A tryptophan on one of the target's helices offers a binder a broad aromatic surface to rest against. The rest of the site combines leucines, helical glutamines and loops bearing aspartates. The target is an HTH merR-type domain-containing protein, and the binder is a nanobody. Every structure and binding effect described here is computed, and none has been measured.

Target sequence: MYIGEIARLAGTSPKALRHYEALGLLGDVRRSGAYRVYTQQDLAQVRLIRQAQALGFRLAELLPILAGDDTDWAALSQHIAAKRAQVRQDIARLRQLDAQLGDIDAEIHDCLARQRQQAA

Starting nanobody: QVQLQESGGGLVQPGGSLRLSCAASGFDIGKSFMYWVRQAPEKGLEWVSTIILAIGLIYYADSVKGRFTVSRDNAKNTLYLQMNSLKPEDAAQYYCAKGKGGFVRGDYPYRGQGTQVTVSS

Predicted complex (target, then binder):
């Protein structure tokens, strides 16, 4: 498949694919004449790169994982641990917000209950 | 040192199911890029699935998506391919493979001897 089709299927742009290639994230992209040719395995790799970016990986961090015989698992593990710590902080903040909203709602219900008693 | 052994192939009717196993030794499947590939007569190796267990990502070829499922048993260092709703076009020698990172283009040097899947009416 050509660059337009793989970009469409992966939900990205030909510009992004050329950027991935320039960074070495796609390996040696095959050509038919002047045109880049991609396989379904290439599509899976582009989807991997996009999913890793959504998880907070920088593109530079992905190259050793994709290019090497031995992945630097210690570096990857440290990066994952940092992302998990970040996520845990966000979860704690959201739990605190939920509790605050619950307290406000309880106060409103108490207020409404008093108003109903006074109106009666 | 790196060794992969596929098993679980056999003869099934169309619509049937099989579970393939890939027992690995000499490396940890949880820390490697793993692949399922297949080869039918008169064809080259066809990519079936990419598995990156370290980050929990599994990708499938469109021809098998929704019918094939990869799973693992880390304690046994074993990868599985559950194949459901099998079609005659799925008949092939199936291999599991270890990648040299994520760049594999039709050459899977670290693979086992394969296991034959035959689908016949």
């Amino acid at each position: 498949m050509y660059i337009g089709e793989i970009a469409r299927l992966a939900g990205t742009s030909p510009k992004a694919l050329r950027h991935y290639e320039a960074l070495g994230l796609l390996g040696d992209v095959r050509r038919s004449g002047a045109y880049r040719v991609y396989t379904q395995q290439d599509l899976a790799q582009v989807r991997l790169i996009r999913q890793a970016q959504a998880l907070g990986f920088r593109l530079a961090e992905l190259l050793p994982i994709l290019a090497g015989d031995d992945t630097d698992w210690a570096a990857l593990s440290q990066h994952i641990a940092a992302k998990r710590a970040q996520v845990r902080q966000d979860i704690a903040r959201l739990r605190q917000l939920d509790a605050q909203l619950g307290d406000i709602d309880a106060e409103i219900h108490d207020c409404l209950a008093r108003q109903r008693q006074q109106a009666a | 040192q790196v060794q992969l052994q596929e098993s679980g192939g056999g003869l099934v009717q169309p619509g049937g199911s099989l579970r393939l196993s890939c027992a690995a030794s000499g490396f940890d499947i949880g820390k490697s890029f793993m692949y399922w590939v297949r080869q039918a007569p008169e064809k080259g190796l066809e990519w079936v699935s990419t598995i990156i267990l370290a980050i929990g990502l599994i990708y499938y070829a469109d021809s098998v998506k929704g019918r094939f499922t990869v799973s693992r048993d880390n304690a046994k260092n074993t990868l599985y391919l559950q194949m459901n709703s099998l079609k005659p076009e799925d008949a092939a020698q199936y291999y599991c493979a270890k990648g040299k990172g994520g760049f594999v283009r039709g050459d899977y040097p670290y693979r086992g001897q394969g296991t034959q899947v035959t689908v016949s009416s």

Residues are numbered sequentially along each chain, not by an antibody scheme. At the start, the nanobody's CDR1 and CDR2 loops cover the target's Trp73 and Leu48, its framework meets Gln40, Gln41 and Ala44, and CDR3 reaches the target loops holding Asp28 and Gly68. Each round makes swaps in the template, the best design so far.

Round 1 combines K31L in CDR1 with F103S in CDR3, and predicted binding is reduced. In the template, Lys31 lies against the target's Trp73, while Phe103 rests on a patch that includes the target's Leu25, Leu26, Leu66 and Ala67. The variant cannot be placed reliably, but a small, polar serine would plausibly leave that greasy patch uncovered.

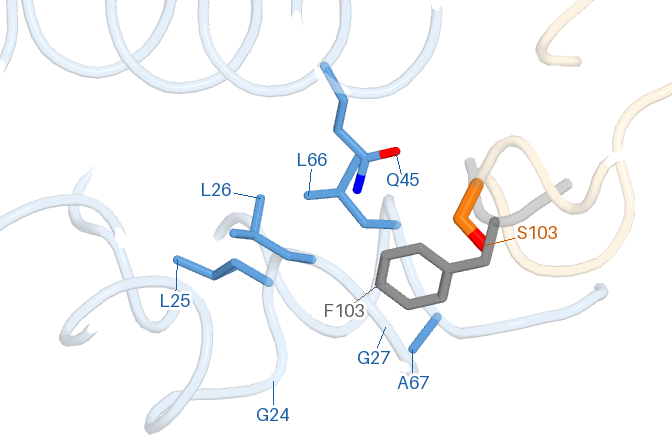
F103S beside the target's Leu25, Leu26 and Leu66, with the old side chain gray, the new one orange and target residues blue. Here and below, any dashes link polar atoms that lie close in one sampled model; the description keeps to bonds found in a majority of the models.

In round 2, T50R in CDR2 and K100Y in CDR3 are disfavored by the calculation. Thr50 only grazes the target's Gln41, and Lys100 skims the target's stretch from Leu66 to Asp69. With no dependable structure for the variant, we can only infer that arginine crowds its position or that tyrosine gives up a useful charge near an acidic loop.

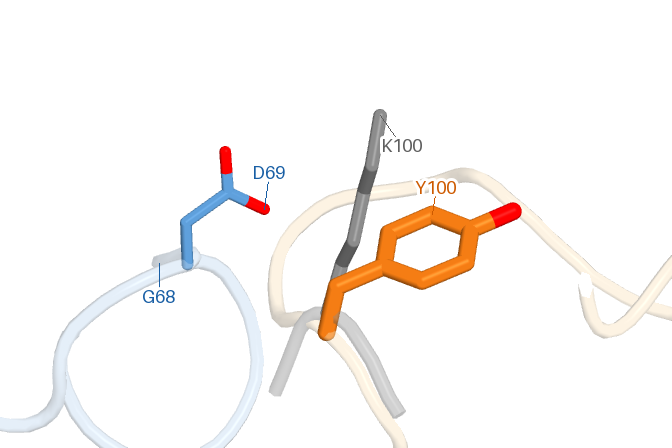
K100Y near the target's Gly68 and Asp69.

Round 3 tries I52A in CDR2 with Y108R in CDR3, and predicted affinity falls. Ile52 sits against the target's Leu48, and Tyr108 hydrogen-bonds to its Gln41. The new arrangement is uncertain, though alanine may be too short to reach the leucine and arginine may not reproduce tyrosine's bond.

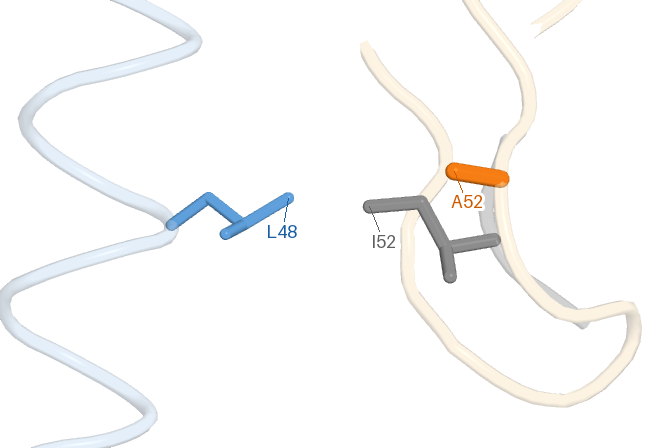
I52A next to the target's Leu48.

The CDR3 pair of round 4, K98H and R105Y, is predicted to be harmful. Lys98 has only a glancing contact with the target's Asp69, but Arg105 forms a salt bridge with its Asp42 and a hydrogen bond to its Asp28 backbone. Tyrosine cannot supply that charge, a likely cost, although the model settles on no clear complex.

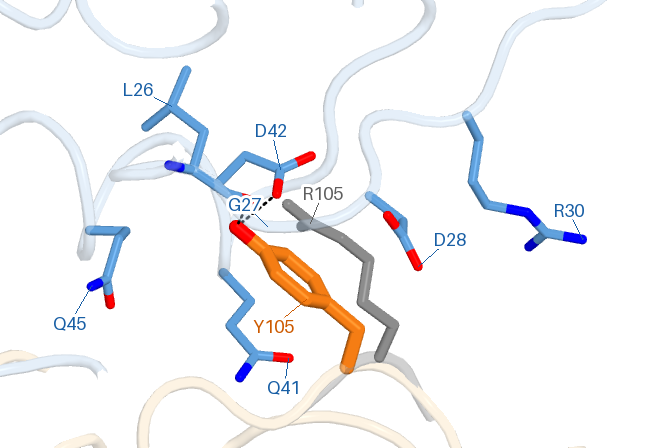
R105Y with the target's Asp28, Arg30 and Asp42.

Round 5 pairs K31L with G106K in CDR3, and predicted binding is improved. Leu31 keeps the packing and the backbone hydrogen bond that lysine makes with the target's Trp73. Where Gly106 has no lasting contact, Lys106 bonds to the target's Asp28 backbone and takes over the Asp42 salt bridge from the binder's Arg105. Elsewhere, the binder's Phe33 reaches Trp73 and its Lys100 pairs with Asp69.

The new lysine looks the likelier contributor, though neither swap is tested alone. Leucine's fit here also casts suspicion on the serine in round 1. Both swaps enter the template.

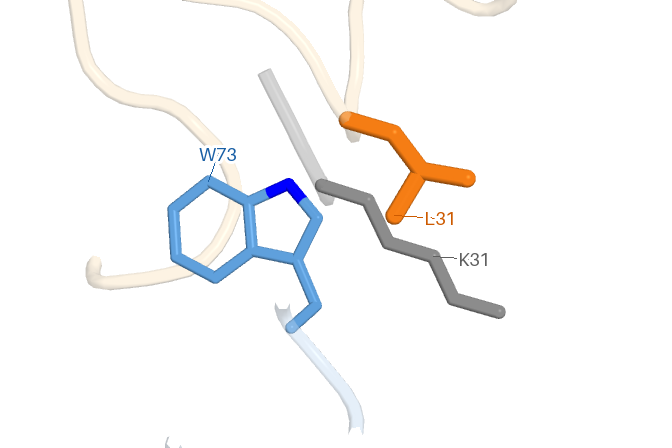
K31L against the target's Trp73.

With F103I and V104N, neighbors in CDR3, predicted affinity rises sharply in round 6. In the template, Phe103 now leans only on the target's Ala67, whereas Ile103 also engages Leu25 and Leu66. Val104 simply touches the target's Gln41. Asn104 hydrogen-bonds to both the side chain and the backbone of that glutamine, lies against the target's Gln45, and pairs its own backbone with that of Asp28.

A reasonable reading is that a compact hydrophobic side chain suits the leucine patch, while an amide, able to donate and accept hydrogen bonds, suits the glutamines. Both swaps are carried forward.

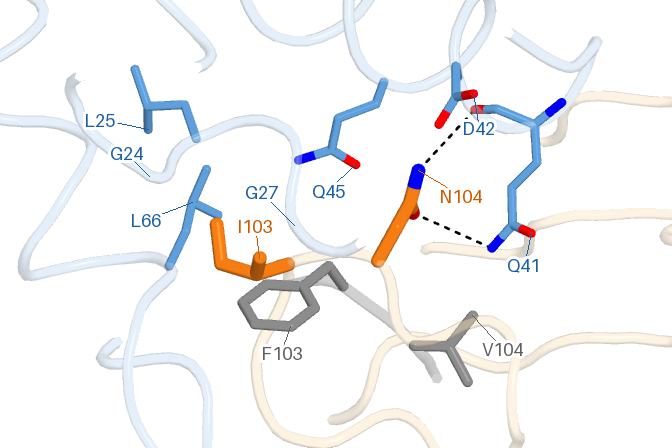
F103I and V104N among the target's Leu25, Gln41, Gln45 and Leu66.

Round 7 introduces G30N in CDR1 and I55L in CDR2, leaving predicted binding essentially unchanged. Position 30 makes no persistent contact as either residue, and Leu55 meets the target's Trp73 as isoleucine does. The binder's Phe33 loses Trp73 and its Asn104 loses the bond to the Gln41 backbone, without evident net cost. The template stays as it is.

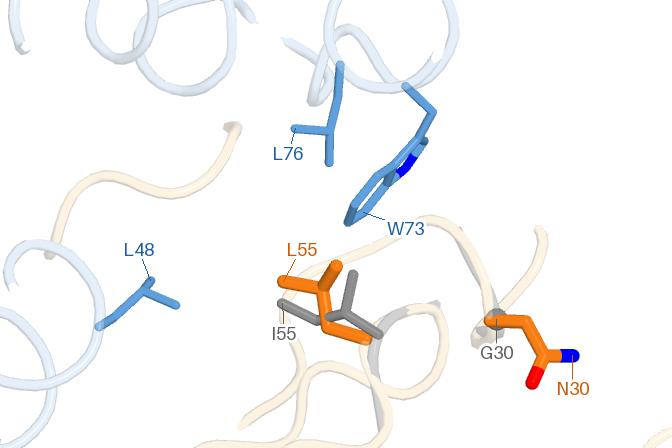
I55L and G30N, shown with the target's Leu48, Trp73 and Leu76.

In round 8, G30N with L57I in CDR2 is favored by the calculation. Asn30 still has no regular partner on the target, and Ile57, like the leucine it replaces, only brushes the target's Leu48 and Gln51. The contacts do not explain the gain. Both swaps join the template.

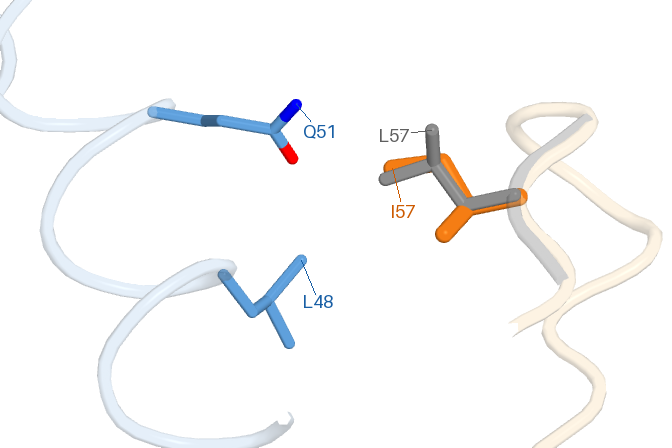
L57I near the target's Leu48 and Gln51.

Round 9 restores the original CDR3 residues with I103F and N104V, and predicted affinity falls steeply. Phe103 still covers the target's Leu25, Leu66 and Ala67 and adds Gly24. Val104, however, hardly reaches Gln41 and loses all of asparagine's hydrogen bonds, while the binder's Gly101 loses its backbone bond to Gly68. This mirrors round 6 and suggests that position 104 matters greatly, though the swaps again travel together.

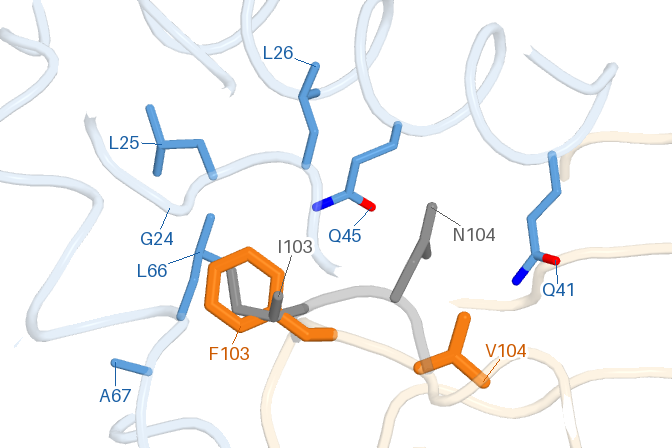
I103F and N104V with the target's Leu25, Gln41 and Leu66.

Y35N in CDR1 and Y108H in CDR3 make the round 10 design far less likely to bind, by the model. Both tyrosines approach the target's Gln41, Tyr35 lightly and Tyr108 through a hydrogen bond. No trustworthy placement emerges for the variant. The shorter replacements may fall short of the glutamine, or the large rings may be needed to support the binder's loops.

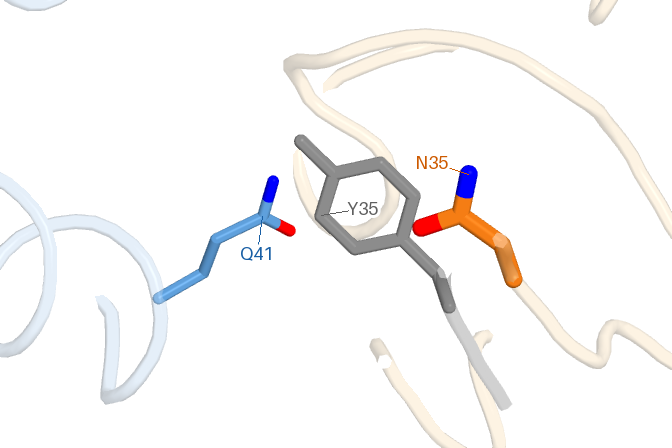
Y35N beside the target's Gln41.

Round 11 makes the CDR3 swaps G102L and K106N, and predicted binding is greatly reduced. Leu102 keeps glycine's backbone bond to the target's Leu66 and adds packing there, but loses the bond to Gln45. Lys106 lies along the target's Asp28 and Arg30, bonds to Asp28 and pairs with Asp42, whereas Asn106 offers only a hydrogen bond to Arg30. The added hydrophobic contact apparently cannot repay these polar losses.

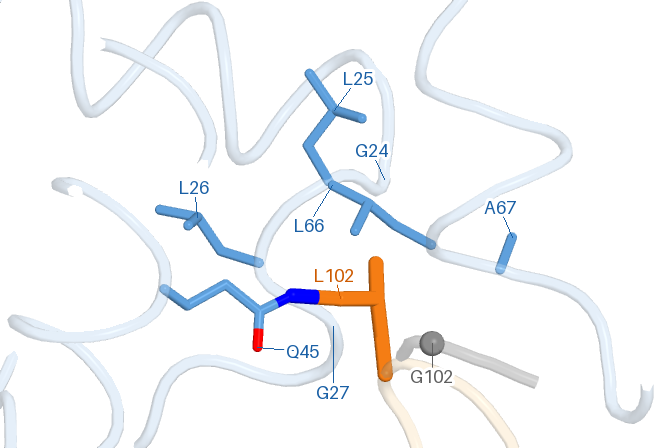
G102L with the target's Gln45, Leu66 and Ala67.

In round 12, I103F together with K106N is strongly disfavored by the calculation. Phe103 trades the target's Leu66 for Gly24, and Asn106 retains just a faint contact with Arg30. The binder's Asn104 also loses its bond to the Gln41 side chain and its packing on Gln45. Since rounds 11 and 12 share K106N, the missing lysine is a plausible common cause.

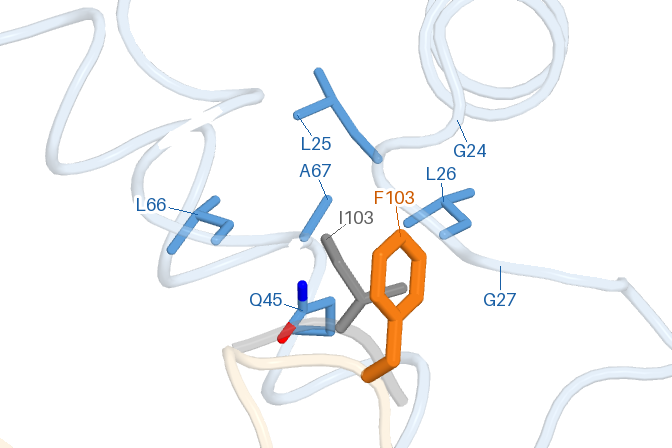
I103F among the target's Gly24, Leu25, Leu66 and Ala67.

Round 13 brings in acidic residues, L31E in CDR1 and N104D in CDR3, and the pair is predicted to be very harmful. The variant's contacts cannot be read with confidence. Glutamate may suit the target's Trp73 less well than leucine or lysine does. Aspartate keeps asparagine's shape but lacks its side-chain donor for Gln41, and it would put negative charge near the target's Asp42.

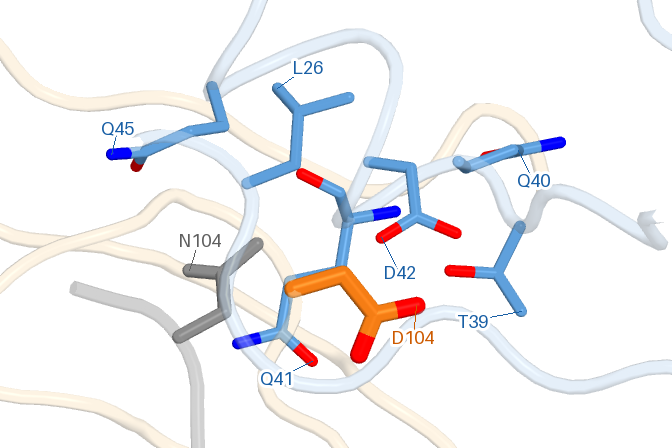
N104D near the target's Gln41, Asp42 and Gln45.

Round 14 joins Y35N to G101A in CDR3, and predicted affinity drops a long way. The template's Gly101 bonds backbone to backbone with the target's Gly68 and Asp69, a close approach that even a methyl group might disturb. The variant has no reliable structure, however, and removing Tyr35 from beside Gln41 also accompanies the loss in round 10, so either swap could be responsible.

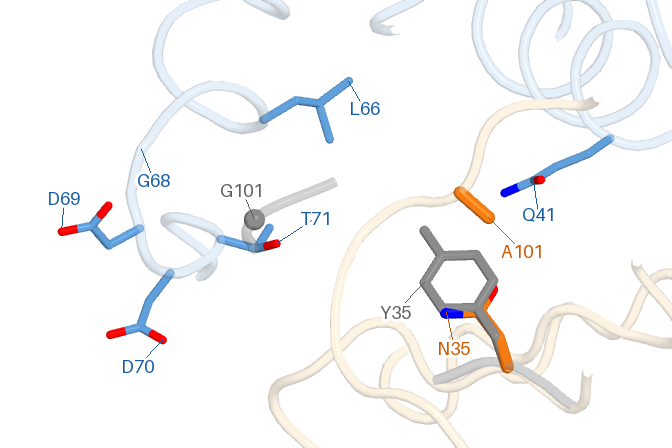
G101A and Y35N with the target's Gln41, Gly68 and Asp69.

With G102E and D107A in CDR3, round 15 gives a design much less likely to bind, by the model. Ala107 removes a like-charge encounter with the target's Asp28, which in principle should help. Yet Glu102 loses glycine's bonds to Gln45 and Leu66 and merely skims Ala67. The binder's Gly101 switches from Gly68 and Asp69 to Ala67, suggesting that the loop slips out of register.

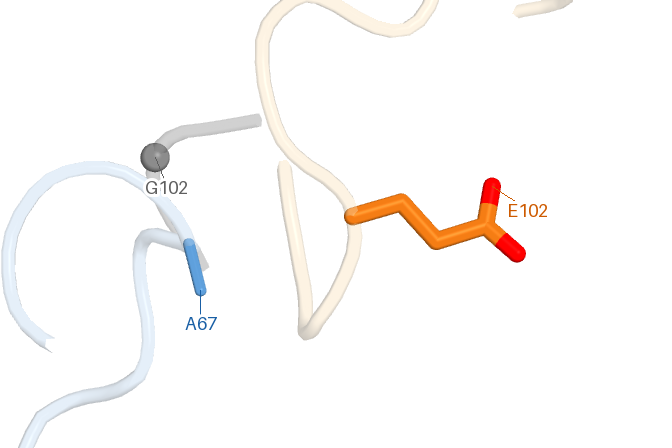
G102E beside the target's Ala67.

Round 16 tests G101D and R105T, both in CDR3, and predicted binding is sharply reduced. Asp101 presses on the target's Ala67 and Gly68 and bonds to the Gly68 backbone, but glycine's backbone pairing is gone. Arg105 only grazes Asp28 in this template, and Thr105 gains a backbone bond to Gln41. The binder's Lys100 and Lys106 lose packing on Asp69 and Arg30, respectively. An aspartate facing an acidic loop seems the likelier culprit.

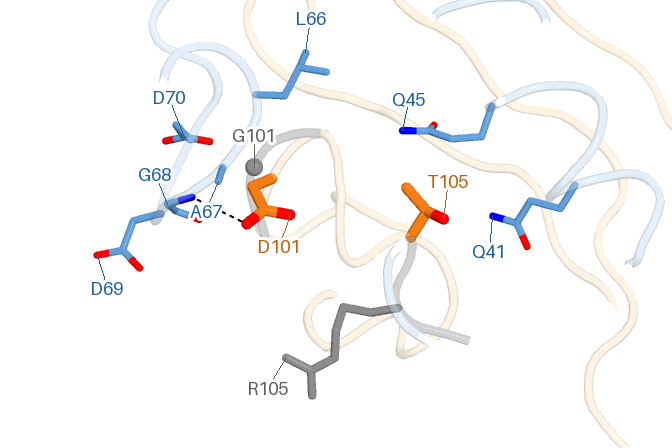
G101D and R105T with the target's Gln41, Ala67, Gly68 and Asp69.

The best design overall is the template from round 8, carrying G30N, K31L, L57I, F103I, V104N and G106K. Its predicted binding is far better than that of the starting nanobody, and its interface is modelled with confidence.

Final nanobody: QVQLQESGGGLVQPGGSLRLSCAASGFDINLSFMYWVRQAPEKGLEWVSTIILAIGIIYYADSVKGRFTVSRDNAKNTLYLQMNSLKPEDAAQYYCAKGKGGINRKDYPYRGQGTQVTVSS

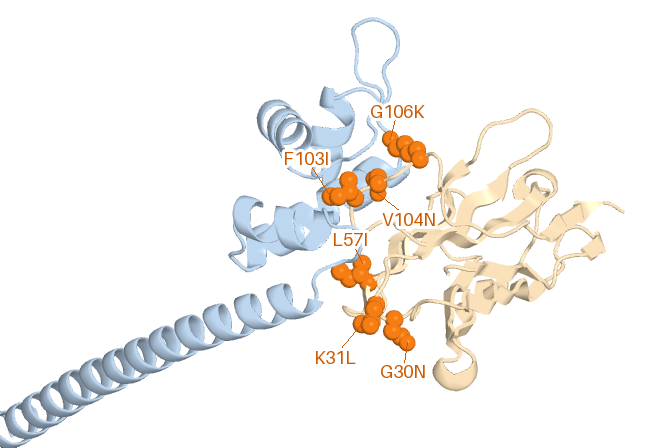
The whole final complex, with the target pale blue, the binder pale orange and the side chains that differ from the start as orange spheres.

Against this target, the predictions favor a CDR3 that matches each patch it crosses. Glycines at binder positions 101 and 102 let the backbone pair with the target's Leu66, Gly68 and Asp69. Isoleucine at 103 covers the target's Leu25 and Leu66, a neutral amide at 104 bonds to its Gln41, and lysine at 106 engages its Asp28 and Asp42. The binder's Lys98 and Lys100 complement the target's Asp70 and Asp69, and its Tyr108 also bonds to Gln41. Outside CDR3, hydrophobic side chains at binder positions 31, 33, 52, 54 and 55 gather around the target's Trp73, while the binder's Trp47, Tyr59 and Asp62 hold the helix running from Gln40 to Gln51.

Because every swap comes with a partner, the individual preferences are inferences. With that caution, the predictions argue against side chains at binder positions 101 and 102, new negative charge at 101, 102 or 104, serine or phenylalanine at 103, and valine at 104. They also favor keeping the positive charge at 106 and the tyrosines at 35 and 108.